# A nanobody against a DUF3598 domain: what each change did

The binder described here covers a broad face of β-strands on its target, together with the loops at its edges. The target is a DUF3598 domain-containing protein from Euryarchaeota, and the sequence shown may be one domain of it. The binder is a nanobody, a single antibody domain that usually makes contact through three loops, CDR1 to CDR3. Everything said below about structure or binding was calculated by computer; none of it was measured at the bench.

Target sequence: MNGNTNKTDAFLKNTSIWEGEFTNYVNRAGGVTQQGKIIIETEFQNGIVIQRNIFVRPDGTRSNYVGIARMRIEGNKLLWDGETEEDPNTGAKIRNHSFEGFVTDDQIYILETYDEVLPAGDVERRRNTTHYCFLSESEAVMTANVYVNDELLVFAYTRLWKKK

Starting nanobody sequence: QVQLQESGGGLVQPGGSLRLSCAASGFTFSSWHMRWYRQAPGEEREFVAFITAGKGRTNYADSVKGRFTISRDNGKNTLYLQMNSLKPEDTAVYFCVAYLGSFVESWGQGTQVTVSS

Here is the predicted structure of the unmutated complex.
């Protein structure tokens, strides 16, 4: 009866743990490549998915940063259901947040824009595009582009494998 | 690879002072915003201080304003936190953080500060 289960449901509509390897190409001040390991945990209840991104450096040291996204799934759409006024990891205020997410059987597309007001008062206009391609229920590739003030600053590429 | 290593933590009596340092390598330090965070056992991490890229404009958590000073020396690729008038509630592991993009921050390993009589 529920034969409409699709590859993206293994990530979005599930309690899951995914591990991955990322490469970020940072186009600032002569370019920097970063590589490391990421752990993505998802929880799903009542149409809400909470995603936690936990980063581990190649030398084995742990980042204390945990990126948290709270999203509502409505049909083919992902909607933002989290905080929109302050980044809990930086203290920066966020204004004019817009989040548009679209989901297919094997793709997730996200366009997010906002103004980041740095604690010193400077404003950076951010535009983030994120794309997941699910190769199976247990393997995905994620890419992301981050623009700051209309300049491409980061291109991110991540391979992901479901562990639970 | 971005690398951040904090130092300068230790045990200090209430009212005392410490200066934390964070040595940075693997990136153009002067072009990145920098932050200090802290975390006490069993508690969520807490923003302490922020400094912008370049010569650096600053901002502070209310709990430390007037007592702590964040600074950077771009010639030495080093971020500092001068902590004065320390209180027991300042006891925590202090982390240096570089902001690398919307999906990635780089954190140091932390240095312990203990304020105890």
């Amino acid at each position: 009866m529920n034969g409409n289960t699709n590859k993206t449901d293994a990530f979005l509509k599930n309690t899951s743990i995914w591990e991955g390897e990322f490469t970020n190409y940072v186009n600032r001040a002569g370019g920097v490549t970063q590589q490391g390991k990421i752990i993505i945990e998802t929880e799903f209840q009542n149409g809400i998915v909470i995603q936690r991104n936990i980063f581990v450096r190649p030398d084995g040291t742990r980042s204390n940063y945990v990126g948290i996204a709270r999203m509502r799934i409505e049909g083919n759409k992902l909607l933002w259901d989290g905080e929109t006024e302050e980044d809990p990891n930086t203290g920066a205020k966020i204004r004019n947040h817009s989040f548009e997410g679209f989901v297919t059987d094997d793709q997730i597309y996200i366009l997010e824009t906002y103004d980041e007001v740095l604690p010193a008062g400077d404003v950076e206009r951010r535009r983030n595009t994120t794309h997941y391609c699910f190769l199976s229920e247990s393997e995905a590739v994620m890419t992301a582009n981050v623009y700051v003030n209309d300049e491409l600053l980061v291109f991110a590429y991540t391979r992901l494998w479901k562990k639970k | 690879q971005v690398q951040l290593q904090e130092s300068g933590g230790g045990l200090v009596q209430p009212g005392g002072s410490l200066r934390l340092s964070c040595a940075a390598s693997g990136f153009t330090f002067s072009s990145w915003h920098m932050r200090w965070y802290r975390q006490a056992p069993g508690e969520e991490r807490e923003f302490v201080a922020f400094i912008t890229a370049g010569k650096g404009r600053t901002n502070y958590a209310d709990s430390v304003k007037g007592r702590f000073t964040i600074s950077r020396d771009n010639g030495k690729n080093t971020l500092y936190l001068q902590m004065n008038s320390l209180k027991p509630e300042d006891t925590a592991v202090y982390f240096c953080v570089a902001y690398l993009g919307s999906f990635v921050e780089s954190w140091g390993q932390g240095t312990q500060v203990t304020v105890s009589s």

Residues are numbered sequentially along each chain, not by an antibody scheme. On the target, the strands offer aliphatic patches (V26, A144, V146, V154) beside polar and charged side chains (Q34, E116, D122, E124, R126). The loops add R28, N89, T90, P119 and A120. This mixture calls for greasy binder side chains in some places and hydrogen-bonding or charged ones in others. The starting nanobody could not be placed on this surface reliably, so its own contacts are unknown. It served as the first baseline.

## 1. N59F, Y99R and S102W

This candidate carried N59F in CDR2 with Y99R and S102W in CDR3. It was predicted to bind about as well as the baseline, which stayed in place. Neither version could be positioned with confidence, so there were no dependable contacts to compare. The three replacements added two large aromatics and a positive charge, but the model cannot say what any of them met on the target.

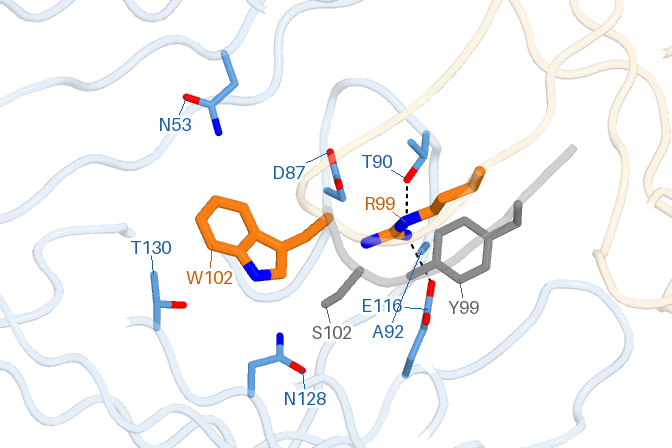
Close-up of Y99R and S102W, with the old side chains in gray, the new ones in orange and target residues, including N53, D87, T90 and E116, in blue. The close-ups each come from a single predicted structure, whose polar contacts are dashed; the text follows the consensus of the predictions, so the two can differ.

## 2. T28Q and N59K

Here T28Q in CDR1 was paired with N59K in CDR2. The prediction showed no real difference from the baseline, and neither replacement was kept. In the candidate's model, Q28 lay against the target's A29 and K59 against its P119. The baseline had no trustworthy placement, so these cannot be called gains. Lysine's charge probably counted for little beside P119, a nonpolar side chain.

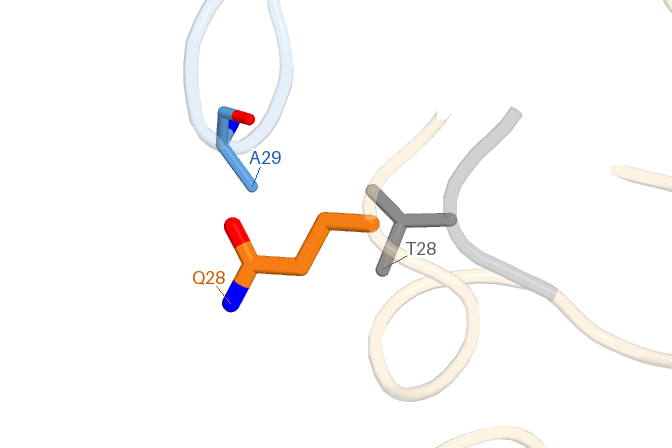
Close-up of T28Q, with the target residue A29.

## 3. T52L and R57N

Both replacements fell in CDR2: T52L exchanged a small polar side chain for a greasy one, and R57N removed a positive charge. The candidate came out behind in the prediction, and the baseline was retained. With no reliable placement before or after, the contacts do not explain the loss, nor do they show which replacement was responsible.

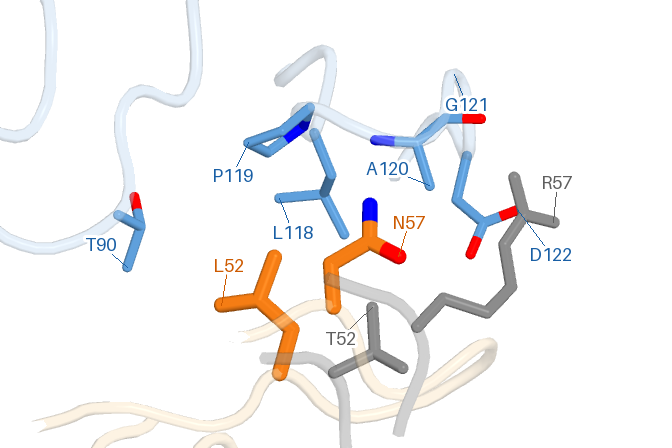
Close-up of R57N and T52L, with target residues T90, L118, P119, A120, G121 and D122.

## 4. N59S and F103W

This pair joined N59S in CDR2 to F103W in CDR3. The candidate was predicted to bind better, and both replacements were carried forward into a new baseline. S59 now rested on the target's P119, while W103 covered A144 and V146. Tryptophan's broad, largely nonpolar surface may suit those aliphatic side chains, but the two replacements arrived together and the credit cannot be divided.

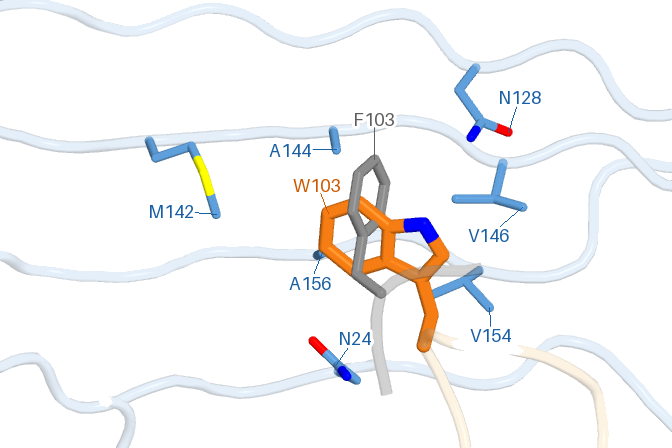
Close-up of F103W, with target residues including N24, M142, A144, V146 and V154.

## 5. S31A, G101S and W103I

S31A in CDR1 was combined with G101S and W103I in CDR3. The modelled interaction was neither clearly stronger nor clearly weaker, so the baseline stood. At position 31, the binder's backbone kept its hydrogen bond to the target's R28, and the side chain still touched that residue. S101, like G101, made only slight contact with R126. W103 had covered A144 and V146; I103 instead lay on F55, with a backbone hydrogen bond to N24. The neighboring V104 also reached V154. One nonpolar contact may simply have stood in for another.

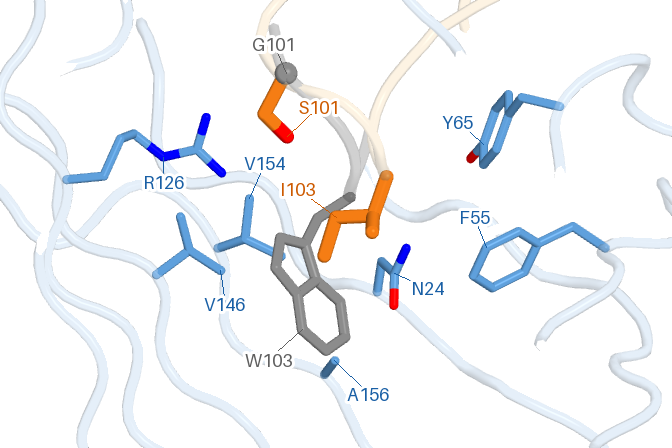
Close-up of W103I and G101S, with target residues including N24, F55, R126, V146 and V154.

## 6. F50S

The only replacement was F50S in CDR2. It was predicted to impair binding, and F50 stayed. In the baseline, this phenylalanine sat over L118 and P119 of the target; with serine, the model no longer gave a dependable placement. Because nothing else changed, the predicted loss belongs to this position. The likely reason is that serine is too small and polar to replace an aromatic ring on a nonpolar patch.

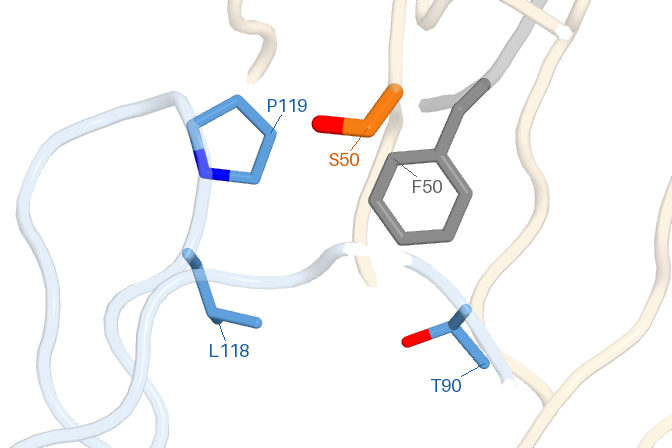
Close-up of F50S, with target residues T90, L118 and P119.

## 7. R57W, Y99W and S106N

R57W in CDR2 was tried with Y99W and S106N in CDR3. The candidate was predicted to bind worse than the baseline, which was kept. In that baseline, the R57 side chain hydrogen-bonded to the backbone of A120 and formed a salt bridge with D122. Y99 lay on T90, and S106 made a glancing contact with Q34. None of these could be confirmed in the candidate, whose placement was unreliable. Tryptophan cannot form a salt bridge with D122, which may have contributed, though three replacements were made at once.

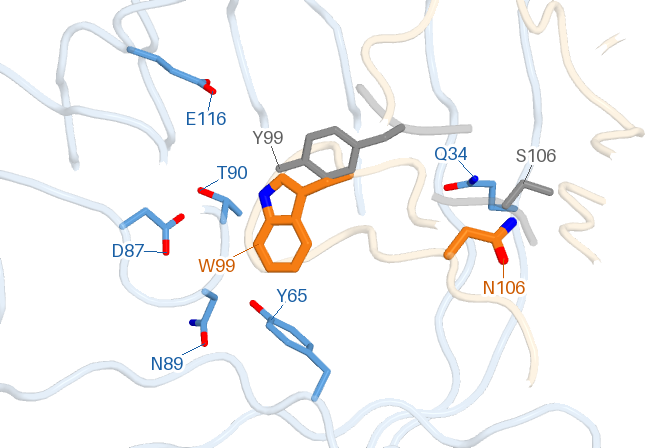
Close-up of Y99W and S106N, with target residues including Q34, Y65, N89, T90 and E116.

## 8. S59Q, Y99R and W103E

S59Q in CDR2 accompanied Y99R and W103E in CDR3. The modelled interaction became weaker, and none of the three was adopted. The baseline had S59 against P119, Y99 against T90, and W103 across A144 and V146; the candidate had no dependable placement in which to look for substitutes. A negatively charged glutamate is a poor match for the aliphatic surface that W103 had covered, which may be part of the reason. The separate effects remain unknown.

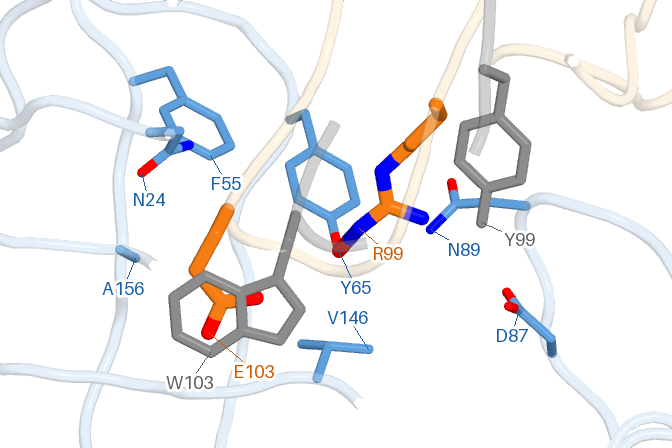
Close-up of W103E and Y99R, with target residues including N24, F55, D87, N89 and V146.

## 9. T52S, S59N and W103G

Two CDR2 replacements, T52S and S59N, were joined by W103G in CDR3. The prediction put this candidate level with the baseline, so nothing was carried forward. S52 gained a hydrogen bond to D122, where T52 had made only light contact with A120 and D122. N59 kept its place on P119 and added a side-chain hydrogen bond to that residue's backbone. G103 gave up the coverage of A144 and V146, leaving faint contact with F55 and Y65, while V104 moved from V26 to V154. The new polar contacts may have offset the lost tryptophan surface.

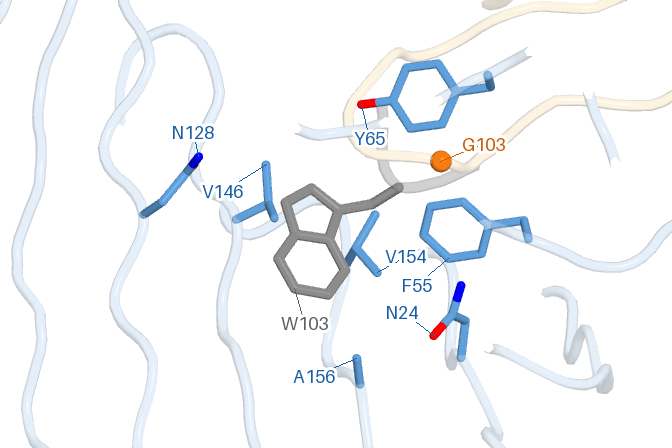
Close-up of W103G, with target residues including N24, F55, Y65, V146 and V154.

## 10. M34L

M34L, a single replacement in CDR1, left the predicted binding essentially unchanged, and M34 remained. Neither side chain had a lasting contact with the target. Both are nonpolar and similar in size, so a small effect is unsurprising.

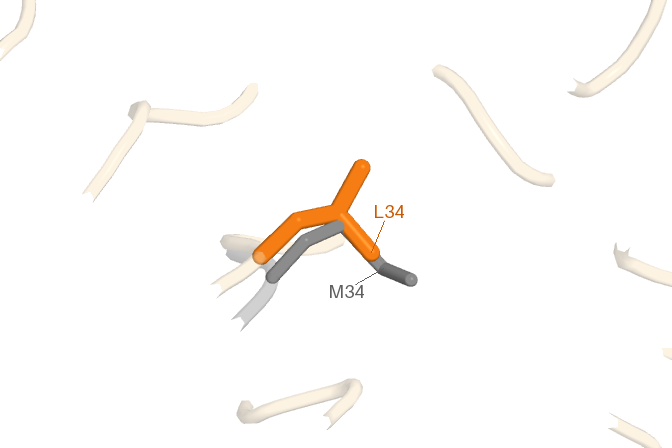
Close-up of M34L, with no target residue close enough to be drawn.

## 11. H33F, L100P and W103F

H33F in CDR1 was combined with L100P and W103F in CDR3. This candidate fell behind in the prediction, and the baseline held. There, H33 touched L118 and hydrogen-bonded to E124. L100 sat against R28 and L153, with a backbone hydrogen bond to R126, and W103 covered A144 and V146. The candidate could not be placed reliably. Phenylalanine cannot make the side-chain hydrogen bond that histidine made to E124, one possible cost among three simultaneous replacements.

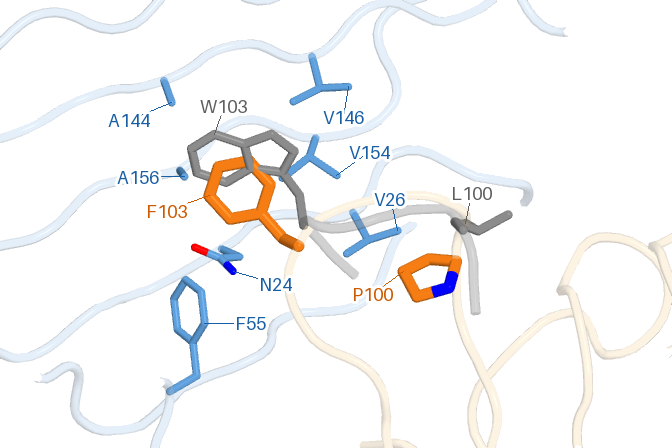
Close-up of W103F and L100P, with target residues including N24, F55, A144, V146 and V154.

## 12. S31A, L100V and V104T

S31A in CDR1 came with two CDR3 replacements, L100V and V104T. The candidate came out ahead in the prediction, and all three were carried forward. A31 preserved the backbone hydrogen bond and side-chain contact with R28. V100 still touched R28 and L153 but lost the backbone bond to R126. T104 stayed on V26, and its backbone gained a hydrogen bond to Q34; W103, meanwhile, let go of V146. The new bond at position 104 may have helped, but this set does not isolate it.

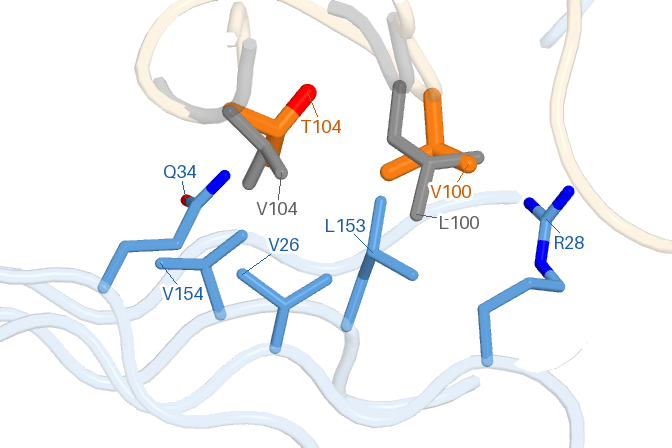
Close-up of L100V and V104T, with target residues V26, R28, Q34, L153 and V154.

## 13. S30E

S30E placed a negative charge in CDR1. Predicted binding was about equal to the baseline, and S30 was retained. Neither serine nor glutamate had a steady partner on the target. Y37, in the binder's framework, did gain contact with N89, but without any visible benefit. With no target contact at position 30, the added charge probably had little to act on.

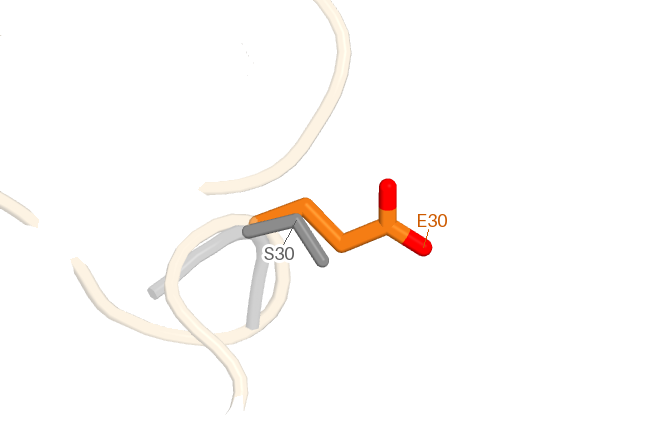
Close-up of S30E, with no target residue close enough to be drawn.

## 14. M34L, R35M and T52S

M34L and R35M in CDR1 were combined with T52S in CDR2. The candidate was predicted to improve binding, and all three joined the baseline. L34 again had no steady target contact. M35 took over R35's place on T90, and S52 kept only a light touch on D122. Elsewhere, E105 reached N89 while Y99 lost a hydrogen bond to E116. M34L had been neutral alone against an earlier baseline, so the gain may lie with the other two or with the combination; the contacts do not settle it.

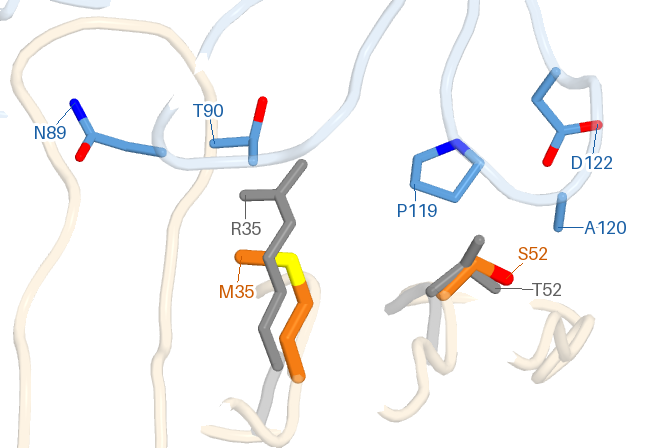
Close-up of R35M and T52S, with target residues N89, T90, P119, A120 and D122.

## 15. M35Y, Y99H and W103E

M35Y in CDR1 was tried with Y99H and W103E in CDR3. The candidate was predicted to bind worse, and the baseline was unchanged. Y35 held on to T90 and added P119, and H99 also stayed on T90. Position 103 changed most: W103 had touched I38, N53, F55 and V66, and E103 kept only the backbone hydrogen bond to N24. A charged glutamate probably fits poorly in such a largely nonpolar setting. New contacts from R57 to the backbone of A120 and from T104 to V154 did not make up the difference.

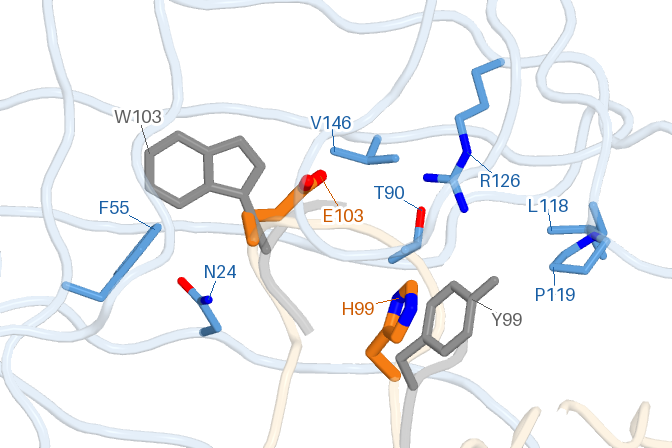
Close-up of W103E and Y99H, with target residues including N24, F55, T90, P119 and V146.

## 16. F29I

F29I was a lone replacement in CDR1. The modelled interaction grew stronger, and I29 was carried forward. Neither side chain steadily touched the target, so any benefit must be indirect. Q1 gained contact with Q35, V2 with Q34, and H33 with E124. Against that, T28 lost its hydrogen bond to the backbone of A29, and E105 withdrew from N89 and T90. These mixed shifts do not explain the improvement.

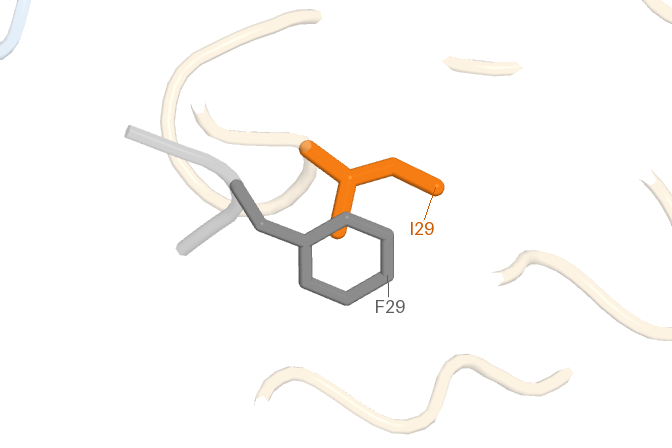
Close-up of F29I, with no target residue close enough to be drawn.

## 17. T104H

T104H changed one CDR3 residue. It was predicted to bind far worse, and T104 stayed. Both side chains lay on V154, but histidine exchanged the backbone hydrogen bond to Q34 for a hydrogen bond to N24. Farther away, Q1 lost Q35, F27 lost V32, and R45 lost its bond to the backbone of N64, while V2 and W32 picked up contacts with V32. Histidine's greater bulk may have disturbed a close fit.

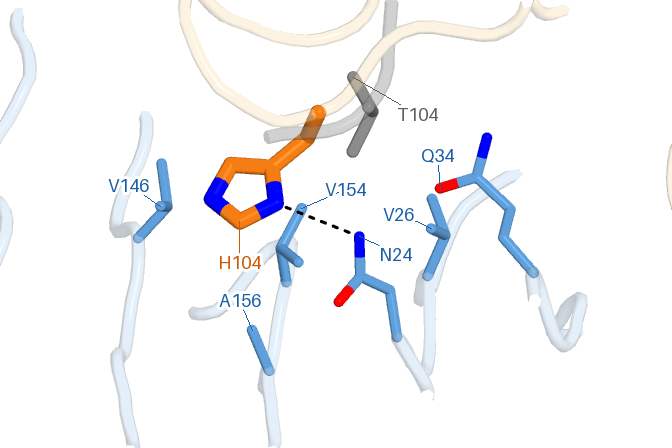
Close-up of T104H, with target residues N24, V26, Q34, V146, V154 and A156.

## 18. F50M, Y99M and G101R

F50M in CDR2 was joined by Y99M and G101R in CDR3. The candidate was predicted to bind far worse, and the baseline was kept. The whole binder shifted on the target. M50 kept L118 but exchanged P119 and A120 for T90, and M99 moved to N89. R101 formed salt bridges with D87 and E116 and a hydrogen bond to Y114, yet also sat near the like-charged R126. Contacts from Q1 to Q35 and from A31 to R28 disappeared. Repulsion from R126 may have offset some of the new attraction, but the shift and the three replacements prevent a firmer account.

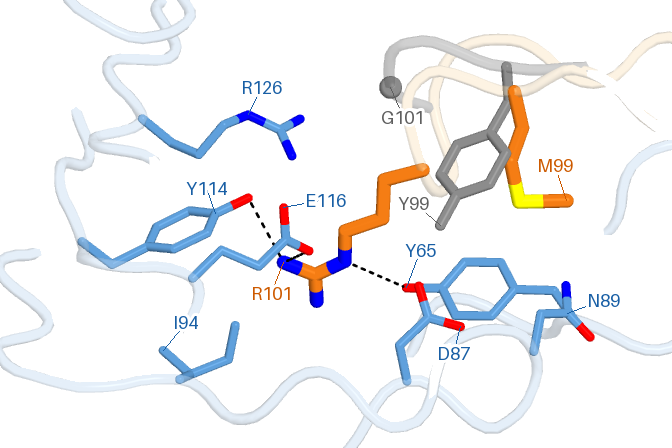
Close-up of G101R and Y99M, the old binder laid onto the new pose, with target residues including D87, N89, Y114, E116 and R126.

## The best design

The baseline after F29I remained the overall best. It carried S31A, L100V, V104T, M34L, R35M, T52S and F29I together with N59S and F103W, and was predicted to bind far better than the starting nanobody. Unlike the start, it was placed on the target with confidence.

Final nanobody sequence: QVQLQESGGGLVQPGGSLRLSCAASGFTISAWHLMWYRQAPGEEREFVAFISAGKGRTSYADSVKGRFTISRDNGKNTLYLQMNSLKPEDTAVYFCVAYVGSWTESWGQGTQVTVSS

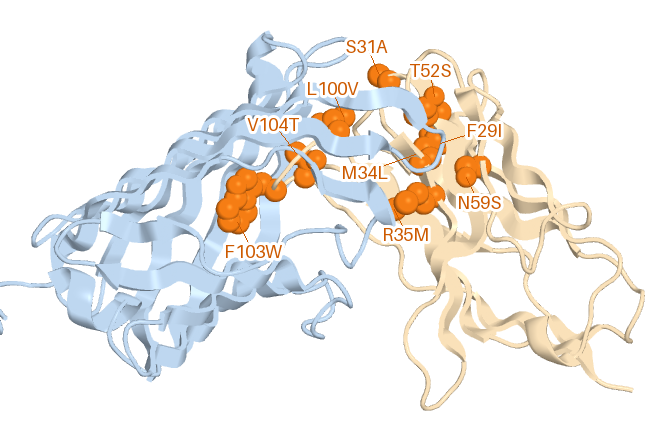
The whole final complex, with the target in pale blue, the binder in pale orange and the side chains that differ from the start as orange spheres.

## What this target wants from a binder

The predictions favor a nonpolar aromatic at position 50, over L118, P119 and A120. Serine there was worse on its own, and methionine appeared in a much weaker combination. At 103, tryptophan is the best-supported choice, lying among I38, M142, A144 and A156. It is not proven essential, since isoleucine and glycine each held level in combinations. Glutamate there is best avoided: both sets containing it fell behind.

Position 104 favors a small side chain. Threonine belonged to an improved set and its backbone bonded to Q34, whereas histidine alone was far worse. At 100, valine is a reasonable choice beside R28; proline appeared only in a weaker set.

Polar and charged groups are favored where they have partners. R57 pairs with D122 and the backbone of A120, and both sets that removed it lost ground. H33 bonds to E124, S59 to the backbone of P119, and S102 to Y114 and N128. Only the combinations support these choices, not isolated tests. M35, resting on T90, carries the same doubt.

Position 99 gives a caution rather than a rule: arginine was neutral in the first set, but every later set replacing Y99 was weaker. Finally, isoleucine at 29 is favored by a single-replacement test despite touching nothing on the target, a reminder that some useful positions lie outside the direct contacts.